Engineer: The target is peroxisomal membrane associated protein 20 (pmp20) from Schizosaccharomyces pombe: MVAVGSTLPKVTLWENKPEEVVEFPSQGKFIIVGVPGAFTPPCSSQVPGYIANEKQFAAKGISGIYVVAVNDVFVTKAWKKSFDGGEQSGVHFVADWNGEFTKAFDAGFDASGLLGPLRSKRYAAVVENGKVVKVFIENEVTDVDISSADKVLSSL

The starting design is a 114-residue minibinder: MRIFIEVEITDPKDGEVLVHNWNVDSPERLEELLKMLMQRIKKHGVDKITVIVRADDPEKARELAELIVRIFKELGFTNIRVEIRGNEIVVLAELGSDPEELIRKAEELVRKAE

Here is the predicted structure of the unmutated complex.
Amino acid sequence: MVAVGSTLPKVTLWENKPEEVVEFPSQGKFIIVGVPGAFTPPCSSQVPGYIANEKQFAAKGISGIYVVAVNDVFVTKAWKKSFDGGEQSGVHFVADWNGEFTKAFDAGFDASGLLGPLRSKRYAAVVENGKVVKVFIENEVTDVDISSADKVLSSL
Amino acid sequence: MRIFIEVEITDPKDGEVLVHNWNVDSPERLEELLKMLMQRIKKHGVDKITVIVRADDPEKARELAELIVRIFKELGFTNIRVEIRGNEIVVLAELGSDPEELIRKAEELVRKAE
């Protein structure tokens, strides 16, 4: 289980293209949104709220929003583009292609019956100055409830 | 049954408020998550906790408050205070050791060494 008070795993993540590495800010406040998989209906219903509320999150001091999925960069890039306004959005669509970030963050589950051996649980984590200060963890991976943009935003 | 839970703890290193949020669908799942969380925070020296629970209705909230109090007593928390506002419950709890009692015991050990 993702725990408050922990630091982020030092694991490489990618976005946009295979050679482009994601660097999380070392200072300030940002959000990680873990999702079971790109293009799946629950994940695709959750993400528009984060895109639509970018300015409202920024007004609360959020410097970035990072949607993390156990998929390769070609999948996450195409997924971002599939959303209305996605290509112009500052929301990061982050590839954890080998699942190592998700595993190290204690956020994984076995999805062998549907998606693949390791996938991410559905969660949102607020990170401040490199420390996880707030988490929202869904009871079921198919639920979009407390990890929705509206719920996370209202807690800030 | 839908139960929304916010657990606030104070990081003993810097006084920062850290917040865990869950939704659960049964009292049994609530008990499981609270026990798992409490084991982690006890190991890190946290001795005060605030649990905010929101249930579907006030009757369910009262039942959950009783359950949470029982769980915290089993885990060694004392000084449990409960406030219920409709379907929302705030439970404040402190770990069972009295800080003054711990200081007193330490002073007794020093006197024995004299």

How does it sit?

Analyst: The structures and binding effects here, however plausible, are computed rather than measured. The binder's second strand pairs with a target strand, V19 and N21 making backbone hydrogen bonds to target V133, V135 and I137. Binder H20 rests against target A3, V4 and V135, while binder D11, D14 and E16 form salt bridges with target K131.

Engineer: What do D11F and H20Y do in the first round?

Analyst: Predicted affinity falls sharply. With no reliable pose, the fate of H20's packing is unclear, though phenylalanine cannot keep D11's salt bridge to target K131. This round cannot separate the two mutations, and the start remains the baseline.

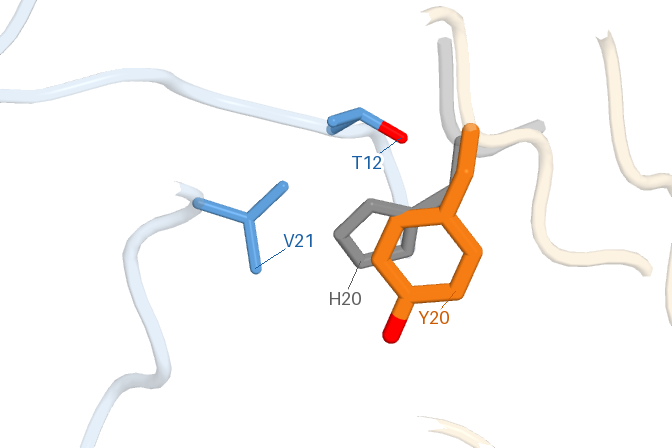
H20Y is shown near target T12 and V21 with the old binder laid onto the new pose, the old side chain gray, the new orange and target residues blue. Throughout, dashed lines are the polar contacts of just the one model drawn; the text goes by what most predictions agree on, which may be fewer bonds.

Engineer: What about W22M with D25H?

Analyst: Predicted affinity is about unchanged, so neither is kept. W22 lay against target M1 and I137, which methionine only grazes. H25 trades a hydrogen bond to target N139 for one to D143 and removes a negative charge near E140. Gains and losses may cancel.

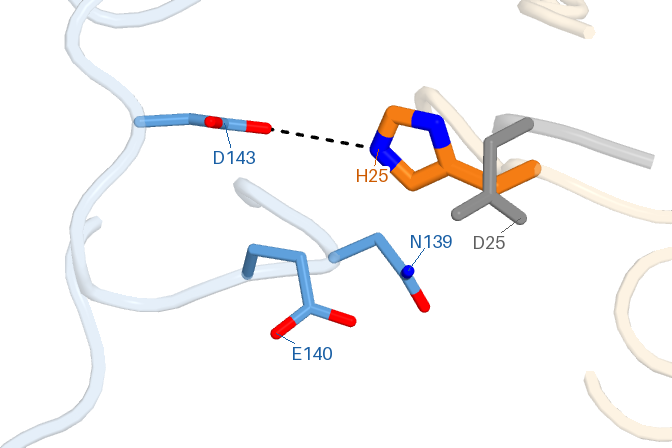
D25H is shown with target N139, E140 and D143.

Engineer: And F4Y with W22F?

Analyst: That design is predicted to bind more tightly and becomes the baseline. Y4 keeps the contact with target I146 and adds a hydrogen bond to D145, which also gains a salt bridge from binder R2. F22 still covers target M1 and I137. The new hydroxyl plausibly helps, but neither mutation can take sole credit.

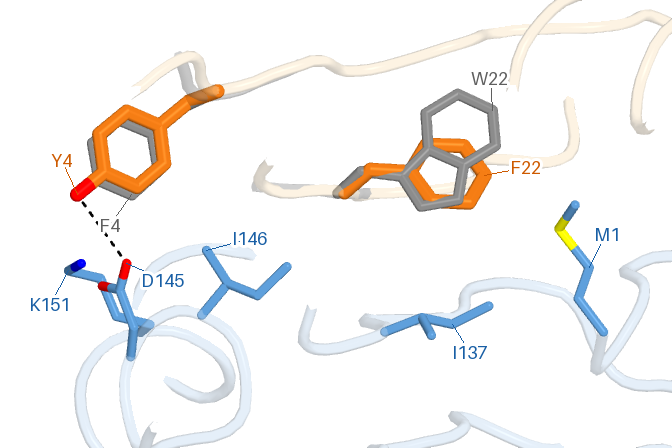
F4Y and W22F are shown with target M1, I137, D145 and I146.

Engineer: How does H20T fare on that baseline?

Analyst: The predicted effect is strongly negative. H20 hydrogen-bonded to the backbone of target V4 and nestled against V4 and V135. The threonine variant has no dependable pose, perhaps because a short, branched side chain cannot replace the ring.

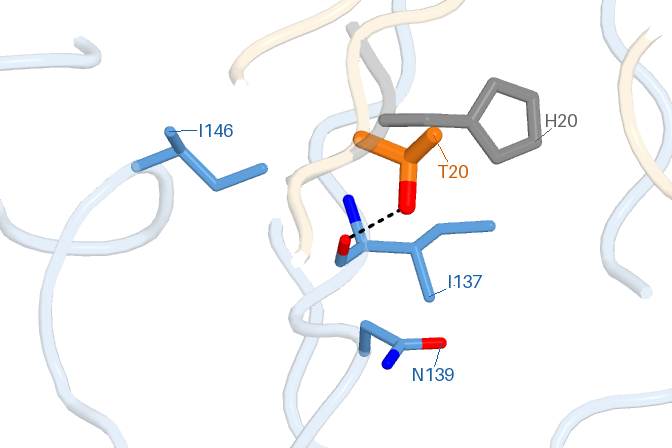
H20T is shown near target I137, N139 and I146, with the old binder laid onto the new pose.

Engineer: What happens with Y4F and D14E?

Analyst: Predicted affinity decreases greatly, and the pose is uncertain. F4 lacks the hydroxyl that bonded to target D145, while E14 lengthens a side chain that paired with target K131. The start managed with F4, which casts suspicion on D14E without isolating it.

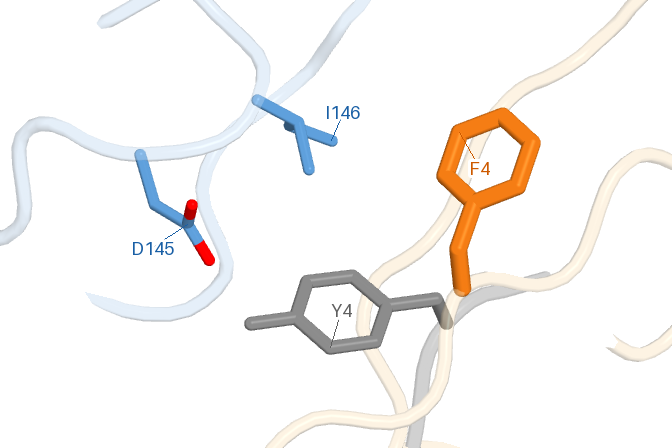
Y4F is shown with target D145 and I146.

Engineer: And D25L?

Analyst: It is predicted to bind far more weakly, with no trustworthy pose. D25 sat near target E140, a like charge, so its contacts don't explain the loss. Since histidine was tolerated alongside W22M, this binder loop may need a polar residue.

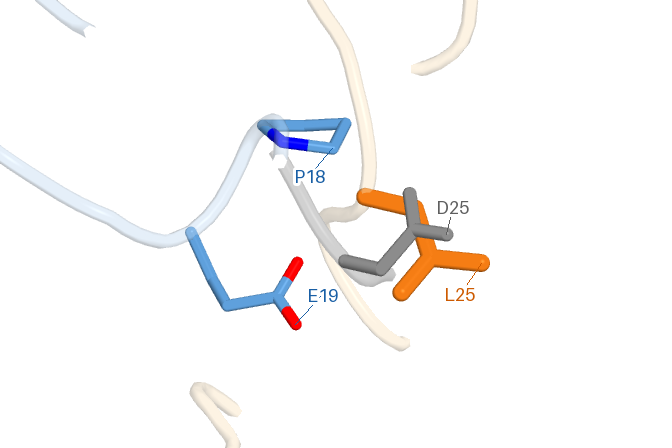
D25L is shown near target P18 and E19, with the old binder laid onto the new pose.

Engineer: What does V19Y do?

Analyst: Predicted affinity falls steeply. V19 paired with the backbone of target V133 and V135 and leaned on K134. The variant cannot be placed reliably; a bulky ring may crowd the paired strands.

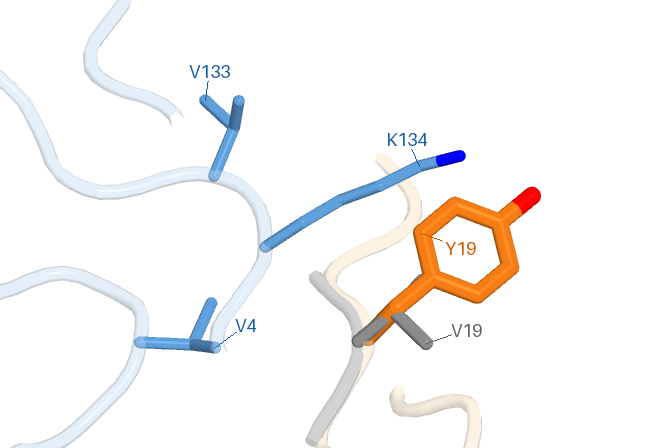
V19Y is shown with target V4, V133 and K134.

Engineer: What about H20Y alone?

Analyst: Predicted affinity rises greatly, giving a new baseline. Y20 keeps histidine's hydrogen bond to the target V4 backbone and its packing against V4 and V135, and also reaches A3. The larger ring probably covers this nonpolar patch better. That points to D11F as the first round's problem, although the baseline differed.

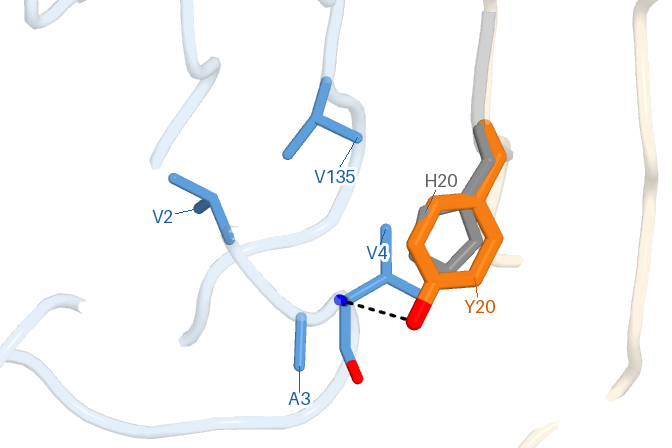
H20Y is shown with target V2, A3, V4 and V135.

Engineer: With Y20 in place, what does M36Q do in the binder's first helix?

Analyst: The predicted effect is roughly neutral, so M36 stays. Methionine lay against target M1, whereas glutamine hardly reaches it. Binder R40 now meets M1, possibly compensating, while binder R2 loses its salt bridge to target D145.

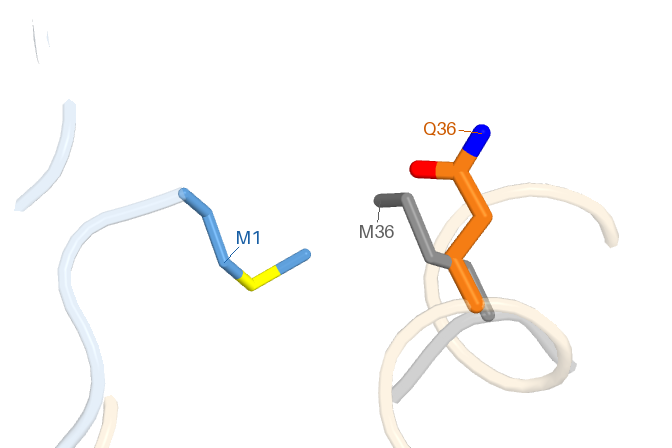
M36Q is shown with target M1.

Engineer: And M36H?

Analyst: Predicted affinity holds about level, and the baseline stands. Histidine preserves the contact with target M1, and a hydrogen bond from binder R29 to target N139 brings no evident benefit.

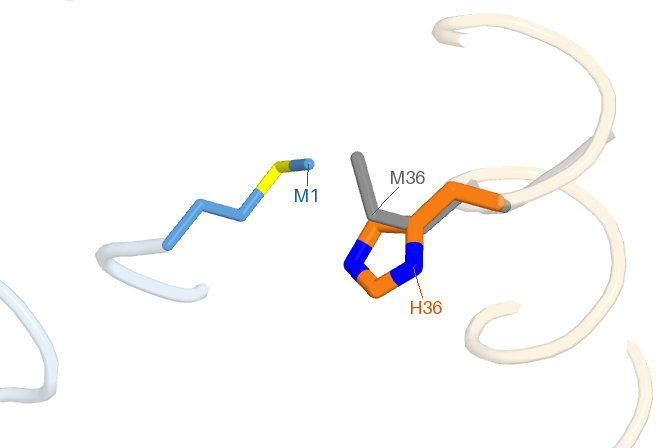
M36H is shown with target M1.

Engineer: And M36E?

Analyst: Predicted affinity increases slightly, so E36 joins the baseline. Glutamate rests against target M1 as methionine did, leaving the small gain unexplained by contacts.

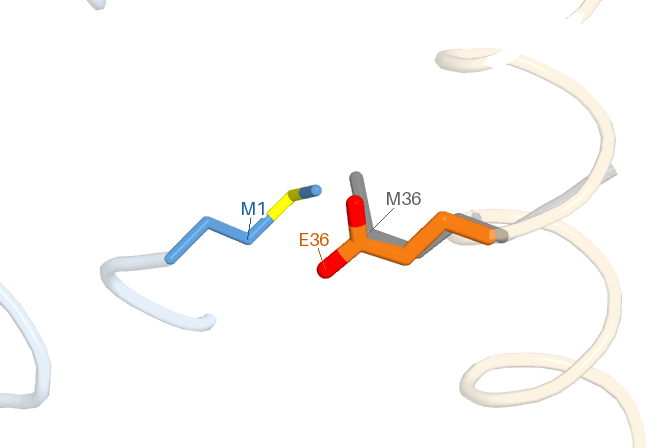
M36E is shown with target M1.

Engineer: How does Y20I compare?

Analyst: It is predicted to bind much more weakly, and no credible pose emerges. Y20 covered target A3, V4 and V135. Isoleucine, like threonine, branches close to the backbone and has no ring, suggesting that shape matters here beyond hydrophobicity.

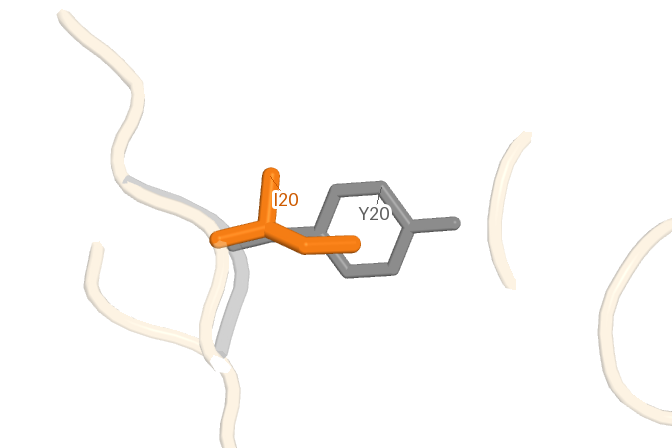
Y20I is shown with the old binder laid onto the new pose and no target residue close enough to draw.

Engineer: What about V24N?

Analyst: The predicted effect is negative, so V24 stays. Either residue only brushes target N139, but binder D25 now approaches the like charge of target D143. That repulsion, or asparagine's poorer fit to a strand, may be responsible.

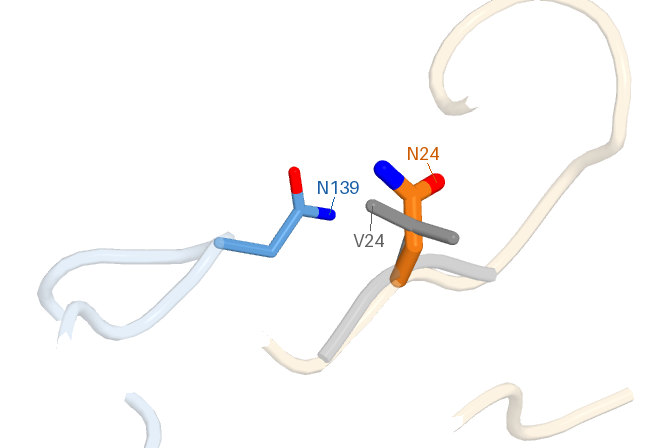
V24N is shown with target N139.

Engineer: And N23H?

Analyst: Predicted affinity barely moves, and the mutation is not kept. Histidine retains the hydrogen bonds to target E138 and the N139 backbone but loses the one to D145, and binder R40 loses its salt bridge to target D106. Added packing against target E138, N139 and D143 may offset this.

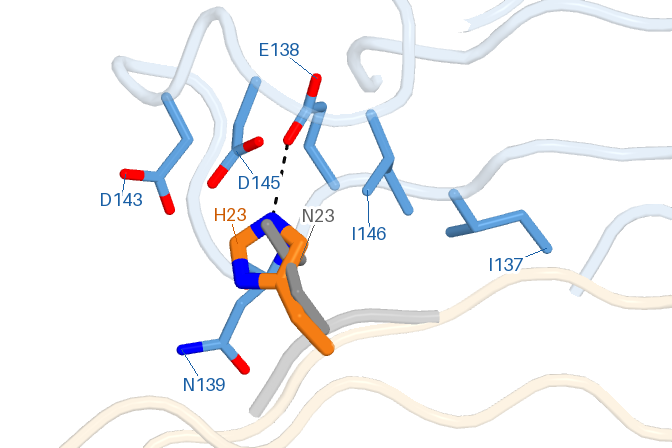
N23H is shown with target E138, N139, D143, D145 and I146.

Engineer: Which design comes out best overall?

Analyst: The one carrying F4Y, H20Y, W22F and M36E, predicted to bind far more tightly than the start: MRIYIEVEITDPKDGEVLVYNFNVDSPERLEELLKELMQRIKKHGVDKITVIVRADDPEKARELAELIVRIFKELGFTNIRVEIRGNEIVVLAELGSDPEELIRKAEELVRKAE

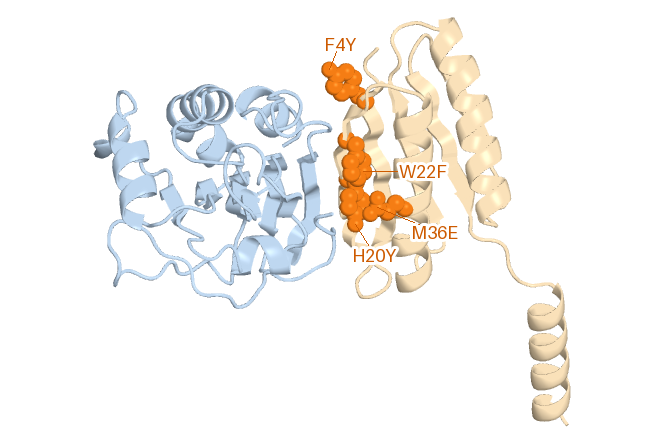
The final complex is shown with the target pale blue, the binder pale orange and side chains that differ from the start as orange spheres.

Engineer: So what does this target want from a binder?

Analyst: The predictions favor a strand paired with target V133 to I137 through a compact V19 and N21. The clearest preference is tyrosine at binder position 20, over target A3, V4 and V135. Binder Y4 and F22 are favored as a pair, offering a hydroxyl to target D145 and a ring to M1 and I137. The best design also keeps acidic side chains at 11, 14 and 16 around target K131, and a hydrogen-bonding residue at 23. Binder position 36 is tolerant, leaning slightly toward glutamate.

The predictions disfavor threonine or isoleucine at binder position 20, tyrosine at 19, asparagine at 24 and leucine at 25. Altering binder D11 or D14 also looks risky, though that evidence comes only from paired mutations.